# Designing a minibinder against TsaC

## The target surface

The binder covered a patch of threonylcarbamoyl-AMP synthase TsaC from Campylobacterales, where the N-terminal segment, a helix and an exposed strand edge came together. The binder, a 64-residue miniprotein, met this patch with its second helix, the following loop and its first strand.

Target sequence: MNSKLVYLVQTDTTVGFSSTDDEKLSTLKKRPSTQKILQVVDSFTTLKQFTRIPKKHKKLIRKAKKTTFIYPNTHSFRVIPKDDKFYDFVKKFKNIYSTSANITTKNFDKEFAINSADIVVETKEGFSETTSSSIYLLKKSKVRKIR

Starting binder: MLEEIRELVRRYPEDARQALEIFEAYPRGEEPRVVIRHPDPSKPPIEISLNDEEYELLKRLVRQ

Predicted complex (target, then binder):
Amino acid sequence: MNSKLVYLVQTDTTVGFSSTDDEKLSTLKKRPSTQKILQVVDSFTTLKQFTRIPKKHKKLIRKAKKTTFIYPNTHSFRVIPKDDKFYDFVKKFKNIYSTSANITTKNFDKEFAINSADIVVETKEGFSETTSSSIYLLKKSKVRKIR
Amino acid sequence: MLEEIRELVRRYPEDARQALEIFEAYPRGEEPRVVIRHPDPSKPPIEISLNDEEYELLKRLVRQ
Repeated sequence: MNSKLVYLVQTDTTVGFSSTDDEKLSTLKKRPSTQKILQVVDSFTTLKQFTRIPKKHKKLIRKAKKTTFIYPNTHSFRVIPKDDKFYDFVKKFKNIYSTSANITTKNFDKEFAINSADIVVETKEGFSETTSSSIYLLKKSKVRKIR
Repeated sequence: MLEEIRELVRRYPEDARQALEIFEAYPRGEEPRVVIRHPDPSKPPIEISLNDEEYELLKRLVRQ
């Protein structure tokens, strides 16, 4: 699926903006385009296409839940499990940029989010804010929790 | 209902295609409501909450 549209969709963590165009997401969030945006992926097979999985951290990465890893190539990824409703969306793209659907430092505003997206995808559960993911920095031999 | 789908495909064919692909990404019985932001911000969004008839029409028009 090849689209530069901005989607509003419930993710595995929070309601978020998703797009193949990371610069559009930076603009919506009022972030510098130099700040990298998380990519969600549908599988570890897809993940391996974008980054090398350090052998030392392979077990940690495969067992993690709701966790974002910053890889040695400086890009951030989260694998979406097949039993999450967000998986059905992510599978169509295989990988896509994803960010929370709020202006940086502000709470979720449904009207802003709906007006900012090109397409709104709402399942019967609706939109909810849950806890954000944990973030870990993967170094060659060490791992550090960022939050 | 059916006229809104015809207008969507006529005026916004790429958005219609993407809406169809998103709708089809979900299992039967768990299909999302798909709302397309109107290019004119003064107008209400175009909502696609597809029953079988609306879905078949959208599919036919997009894939013609």

All structures and binding effects described here, however plausible, were computed and not measured. Each candidate was made from, and compared with, the template, meaning the best design up to that point. Mutations always refer to the binder.

## The binder's second helix and first strand

The first candidate was p.Ala25Asp/p.Arg37Phe. Ala25, in the helix, had rested against target Lys92. Arg37, just past the strand, had touched target Asn115, Ala117 and Asp118, with hydrogen bonds to the backbone and a salt bridge to Asp118. This pair greatly weakened predicted affinity, and the binder could not be placed reliably. Phenylalanine has neither arginine's charge nor its side-chain hydrogen-bond donors, which may have mattered beside an aspartate.

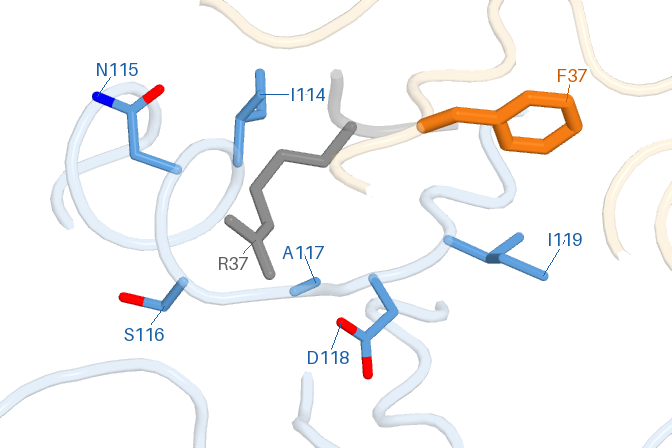
The p.Arg37Phe site beside target Asn115, Ala117 and Asp118, with the old side chain gray, the new one orange and target residues blue. These views use one predicted model apiece and draw its polar contacts as dashes; the discussion ignores those that don't recur across predictions.

In p.Gln18Trp/p.Tyr26Arg, the helix lost a glutamine that had touched target Ser3 and Leu5 and hydrogen-bonded to Tyr7. The loop lost a tyrosine lying against target Asp88 and Val121. Following these mutations, modelled binding was sharply reduced, with no dependable binding geometry. Crowding at position 18 and loss of the ring at 26 were both possible causes.

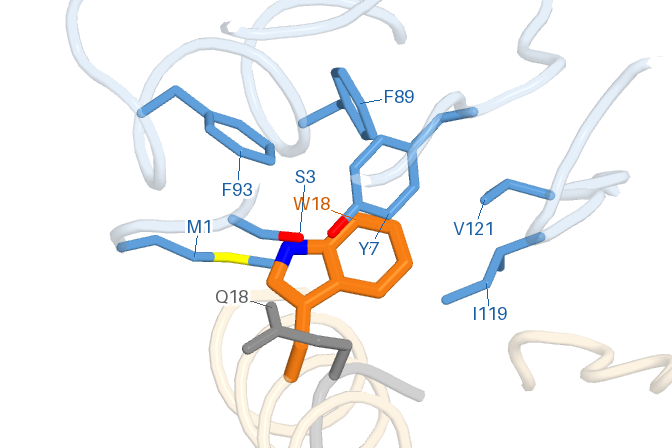
The p.Gln18Trp site, with the variant laid onto the earlier pose, near target Ser3, Tyr7 and Ile119.

Next, p.Pro27Val/p.Val34Ile altered a loop proline that had grazed target Asp88 and a strand valine that had brushed target Ile119 and Val120. It would seem that the pair left predicted affinity far lower, and the binder's position became uncertain. Such marginal contacts did not explain the loss; the binder's own shape may have suffered.

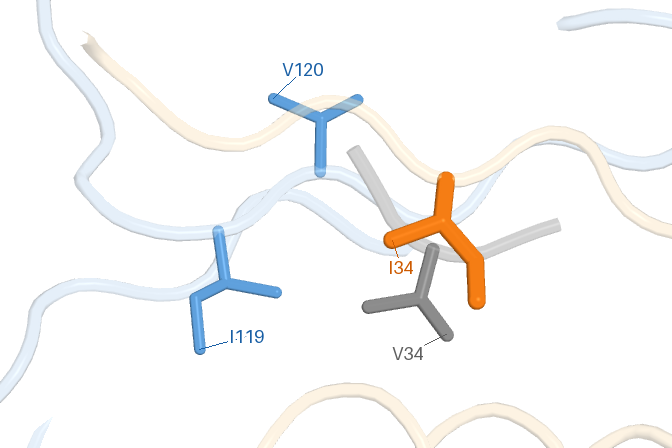
The p.Val34Ile site beside target Ile119 and Val120.

Candidate p.Arg33Tyr/p.Val34Ala changed the same valine and its neighbor Arg33, which had held target Glu122 through a backbone hydrogen bond and a salt bridge. With these mutations, computed binding weakened greatly, and no trustworthy complex emerged. Tyrosine removed a positive charge near the glutamate, while alanine, which favors strands less than valine, could have loosened the strand.

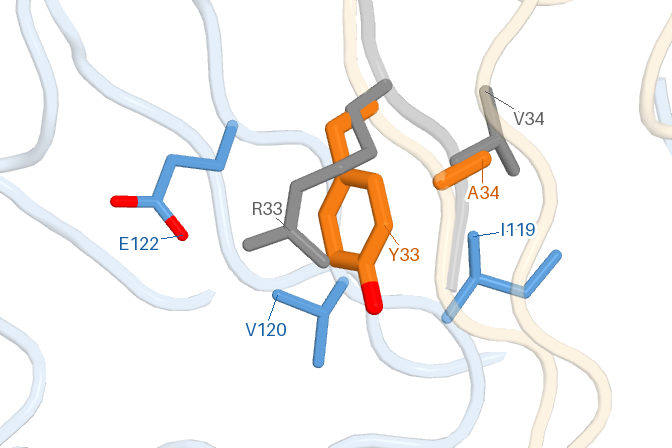
The p.Arg33Tyr/p.Val34Ala sites opposite target Ile119, Val120 and Glu122.

The pair p.Gln18Trp/p.Arg33His revisited the glutamine bonded to target Tyr7 and the arginine paired with target Glu122. In our computational screen, it was predicted to weaken binding, and the binder's placement was again doubtful. Tryptophan at 18 had now accompanied two losses, suggesting a poor fit, although the shorter, mostly neutral histidine could also have contributed.

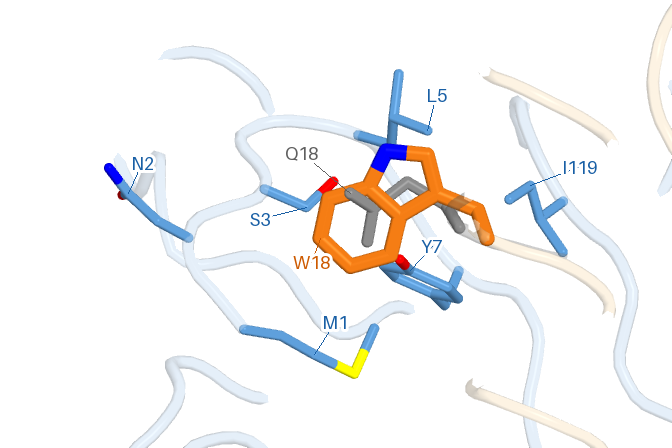
The p.Gln18Trp site among target Ser3, Leu5, Tyr7 and Ile119.

Candidate p.Ile22Trp/p.Tyr26Trp enlarged two residues. Ile22 had nestled among target Met1, Tyr7, Phe89 and Val121, and Tyr26 had lain against target Asp88 and Val121. Our model estimated that the pair greatly diminished binding, and it offered no credible arrangement. The patch was largely hydrophobic, but perhaps lacked room for two indole rings.

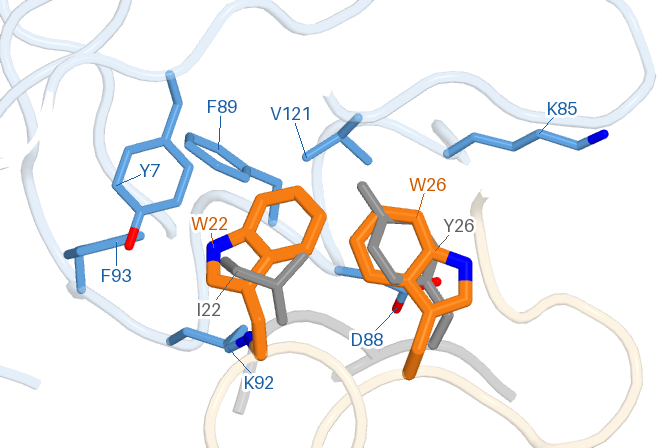
The p.Ile22Trp/p.Tyr26Trp sites near target Tyr7, Asp88, Phe89 and Val121.

In p.Glu21Phe/p.Ala25Asn, both mutations fell on the helix, where Glu21 had touched target Met1 and Ala25 had touched target Lys92. The pair substantially weakened predicted affinity and left the binding mode unresolved. Phenylalanine removed a negative charge near that lysine, and asparagine is larger than alanine and a poorer helix former, so either might have been responsible.

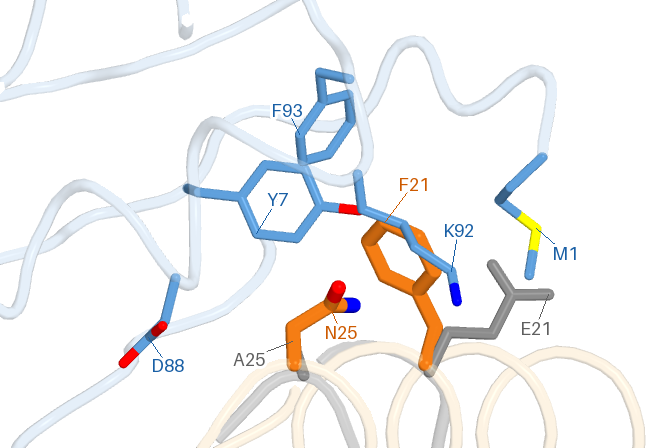
The p.Glu21Phe/p.Ala25Asn sites near target Met1 and Lys92.

## The strand edge and the loop leading to it

Candidate p.Pro32Ala/p.Ile36Phe replaced a loop proline seated on target Val121 and Thr123, and a strand isoleucine that had only skimmed target Asp118 and Ile119. Following these mutations, predicted binding was reduced. Phe36 leaned on target Ile119, but Ala32 made only glancing contact with target Glu122 and Thr123, and binder Glu30 approached the like-charged target Glu125. Losing proline's packing and rigidity may have outweighed the new aromatic contact.

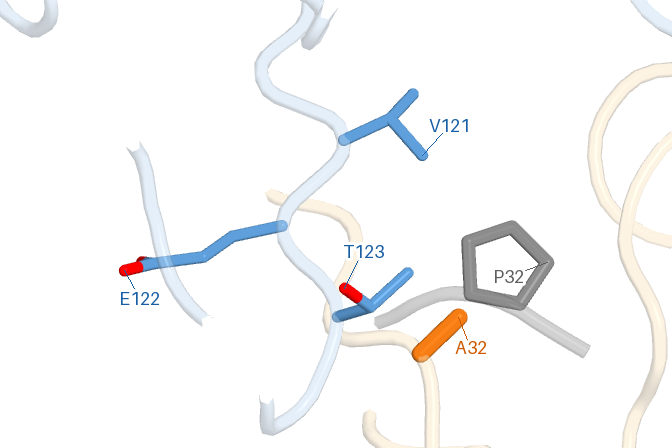
The p.Pro32Ala site beside target Val121, Glu122 and Thr123.

Candidate p.Val35Arg/p.Ile36Pro changed that same lightly engaged isoleucine along with Val35, whose backbone had hydrogen-bonded to target Val120. It would seem that the pair left predicted affinity much higher, and it became the template. Arg35 kept the backbone bond, laid its side chain on Val120 and formed a salt bridge with target Glu122. Pro36 remained peripheral, while binder Gln18 and Ile22 gained contact with target Lys92. Better coverage of Val120 was a plausible benefit, though neither mutation was tested alone.

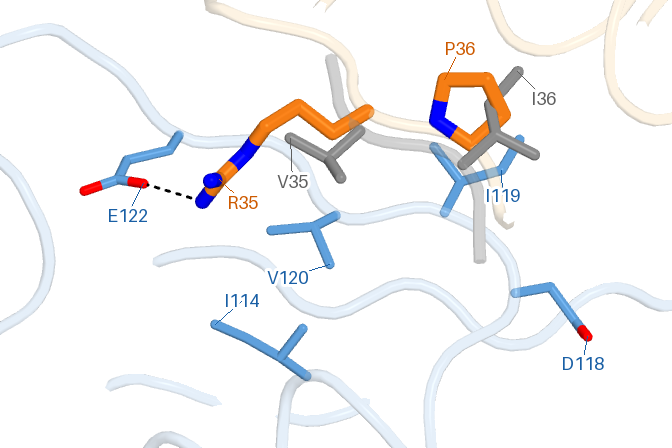
The p.Val35Arg/p.Ile36Pro sites opposite target Asp118, Ile119, Val120 and Glu122.

In p.Glu30Pro/p.Arg33Phe, the loop lost a glutamate that had sat near the like-charged target Asp88. Arg33, by this stage, had held target Glu122 through its backbone alone. With this pair, modelled binding weakened severely, and no reliable pose was found. A lost salt bridge could not explain this. Proline may have distorted the loop, or rings may suit position 33 poorly, as the tyrosine and histidine candidates also suggested.

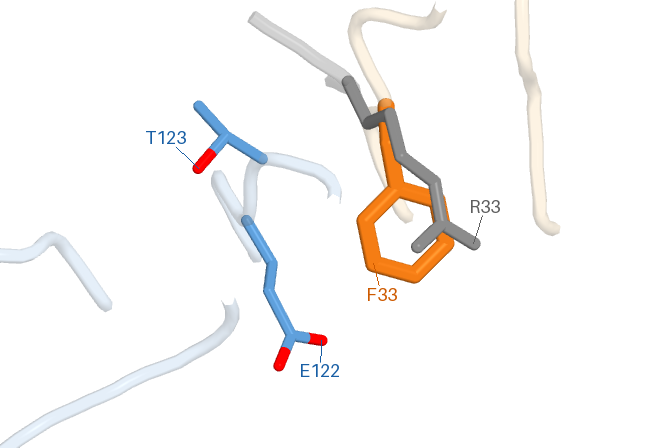
The p.Arg33Phe site beside target Glu122 and Thr123.

Candidate p.Asp15Ile/p.Glu30Arg changed the same glutamate near target Asp88, plus a helix aspartate that had touched target Leu5. It was predicted to strengthen binding and became the template, retaining Arg35 and Pro36. Arg30 formed a salt bridge with Asp88, and binder Tyr26 settled onto target Val121 and Thr123, although Gln18 lost its hydrogen bonds to the target. Ile15 made no lasting contact, so turning repulsion into attraction at position 30 seemed the likelier explanation.

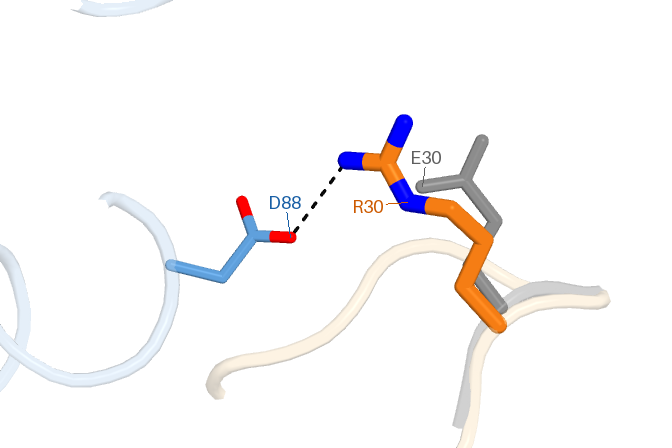
The p.Glu30Arg site beside target Asp88.

## The hydrophobic patch and its margins

Candidate p.Tyr26Trp/p.Pro27Arg altered adjacent loop residues. Tyr26 had covered target Asp88, Val121 and Thr123, and Pro27 had rested on Asp88. Our model estimated that the pair diminished binding. Trp26 reached target Val9 and Phe89 and kept Val121 and Thr123, but left Asp88, while Arg27 found no stable partner. Additional hydrophobic contact apparently did not make up for the lost Asp88 packing or a more flexible loop.

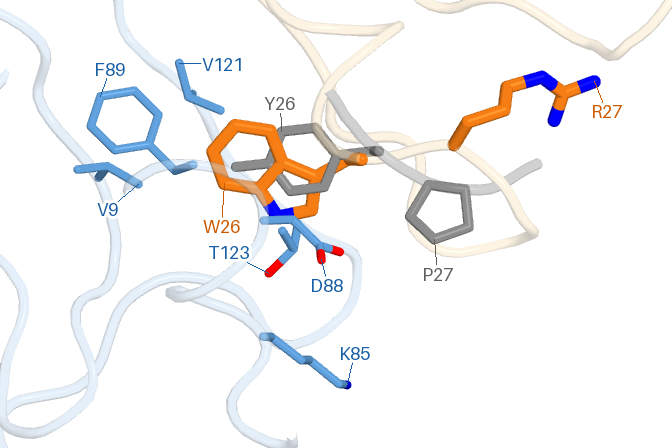
The p.Tyr26Trp/p.Pro27Arg sites near target Val9, Asp88, Phe89 and Val121.

In p.Ala25Ser/p.Pro45Arg, the alanine had touched target Lys92, whereas the loop proline had made no consistent contact. This pair left predicted affinity about as it was, and the template was kept. Ser25 still touched Lys92, suggesting that a small side chain sufficed. Arg45 lay against target Ile114 and Val120 and hydrogen-bonded to the backbone of Ile114, Ala117 and Asp118. Its new contacts brought no net gain, perhaps because ordering and desolvating arginine is costly.

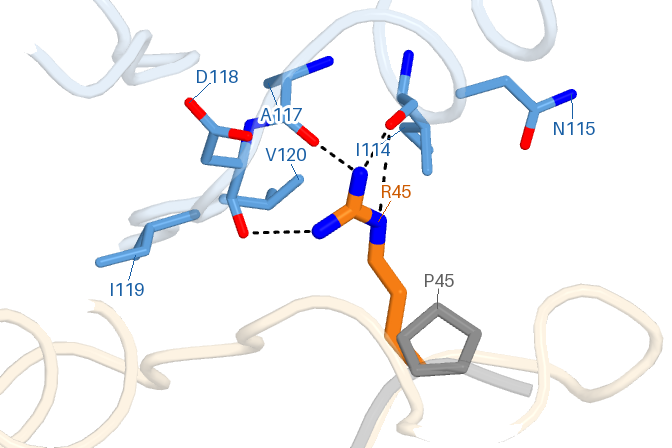
The p.Pro45Arg site near target Ile114, Ala117, Asp118 and Val120.

Candidate p.Glu21Tyr/p.Tyr26Glu exchanged two residue types. Glu21 had been in faint contact with target Met1, Asn2 and Lys92, while Tyr26 had covered target Asp88, Val121 and Thr123. Following the exchange, computed binding was greatly reduced. Tyr21 packed against Met1 and Lys92. Glu26 formed a salt bridge with Lys92, but abandoned Val121 and Thr123 and brought negative charge close to Asp88, probably a poor trade for the ring.

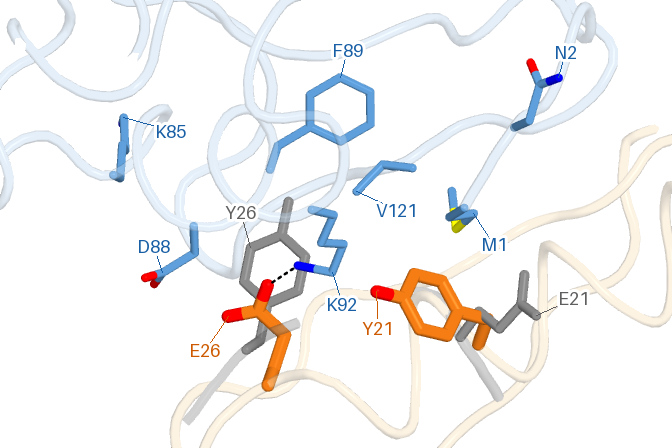
The p.Tyr26Glu/p.Glu21Tyr sites near target Met1, Asp88, Lys92 and Val121.

Candidate p.Ala25Tyr/p.Tyr26Lys replaced the alanine against target Lys92 and the tyrosine over target Asp88, Val121 and Thr123. It would seem that this left predicted affinity far lower, with no convincing placement of the binder. Tyrosine may have been too large at 25, and lysine, like arginine earlier, offered a charge complementary to Asp88 but no flat surface for Val121.

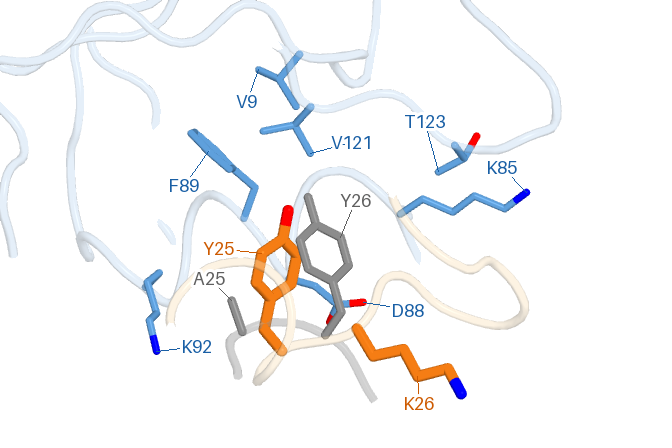
The p.Ala25Tyr/p.Tyr26Lys sites near target Asp88, Phe89, Lys92 and Val121.

## The strand, the helix and positions beyond the interface

Candidate p.Arg35Ile/p.Pro36Ile returned to the strand. Arg35 had packed and backbone-bonded to target Val120 and bridged to Glu122, while Pro36 had grazed target Asp118 and Ile119. With these mutations, predicted binding held roughly steady, and the template stayed. Ile35 kept both interactions with Val120, and Ile36 packed against Ile119. The salt bridge and the proline therefore appeared replaceable, perhaps because hydrophobic packing compensated.

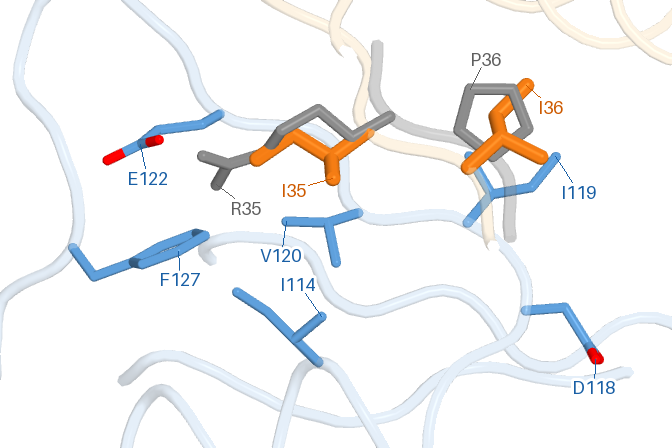
The p.Arg35Ile/p.Pro36Ile sites opposite target Ile119, Val120 and Glu122.

In p.Arg17Tyr/p.Ile22Tyr, the helix arginine had had no regular target partner, while Ile22 had fitted against target Tyr7, Ile119 and Val121. The pair was predicted to weaken binding markedly. Tyr17 remained unengaged. Tyr22 kept Val121 but traded Tyr7 and Ile119 for target Met1, Phe89 and Lys92, and binder Tyr26 lost target Val121 and Thr123. As with tryptophan, a large ring at 22 seemed to disturb the packing.

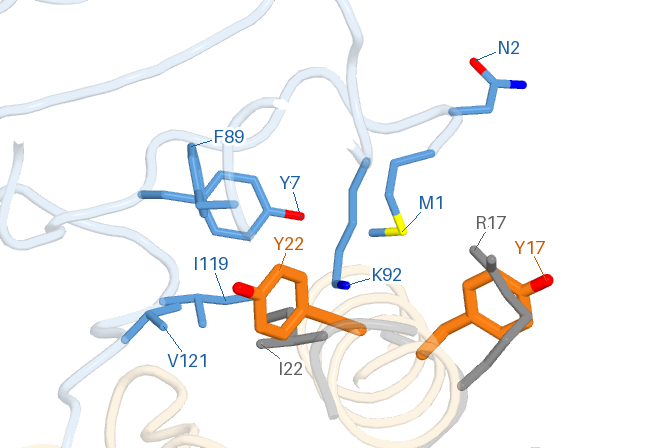
The p.Ile22Tyr/p.Arg17Tyr sites, with target Tyr7, Phe89, Lys92 and Val121.

Candidate p.Leu50Arg/p.Leu61Phe changed leucines in a loop and in the third helix, neither of which had made sustained target contact. Our model estimated that the pair boosted binding, and it became the template. The new side chains also stayed clear of the target, but binder Ile15 now packed against target Leu5, Asp118 and Ile119. The mutated residues' contacts did not explain the gain; an indirect adjustment of the fold was possible.

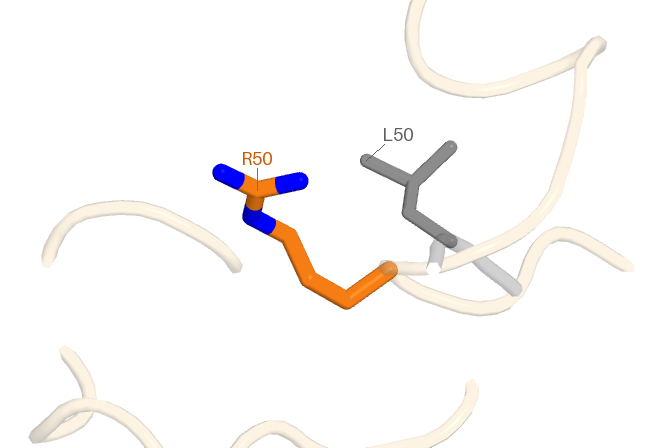
The p.Leu50Arg site, with no target residue near enough to be drawn.

## The complete interface

The best design overall carried p.Asp15Ile/p.Glu30Arg/p.Val35Arg/p.Ile36Pro/p.Leu50Arg/p.Leu61Phe. It was predicted to bind far better than the starting binder, and its interface was modelled with confidence.

Final binder: MLEEIRELVRRYPEIARQALEIFEAYPRGREPRVRPRHPDPSKPPIEISRNDEEYELLKRFVRQ

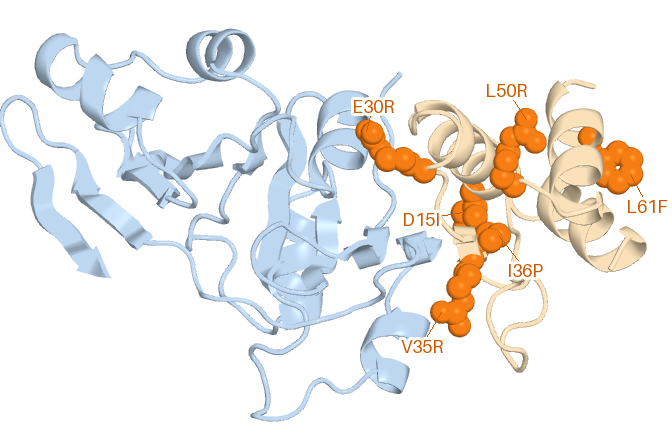
The whole final complex, with the target pale blue, the binder pale orange and side chains that differ from the start as orange spheres.

Because mutations came in pairs, preferences at single positions remained inferences. The predictions favored a compact hydrophobic residue at binder position 22, against target Tyr7, Phe89 and Val121, with tyrosine at 26 covering Asp88, Phe89 and Val121. Along the helix, they favored glutamine at 18 by target Tyr7, glutamate at 21 and a small residue at 25 by target Lys92, and possibly isoleucine at 15 by target Leu5 and Ile119.

Along the strand edge, they favored backbone pairing of binder positions 33, 35 and 37 with target Glu122, Val120 and Asp118. Position 35 accepted arginine or isoleucine packing on Val120. Arginines at 30 and 37 complemented target Asp88 and Asp118, and the best design kept Arg33, Val34 and the prolines at 27 and 32.

The predictions argued against large rings at binder positions 18, 21, 22, 25, 33 and 37, charged residues or tryptophan at 26, and negative charge near target Asp88. Overall, they favored snug packing and a paired strand, bordered by complementary charges.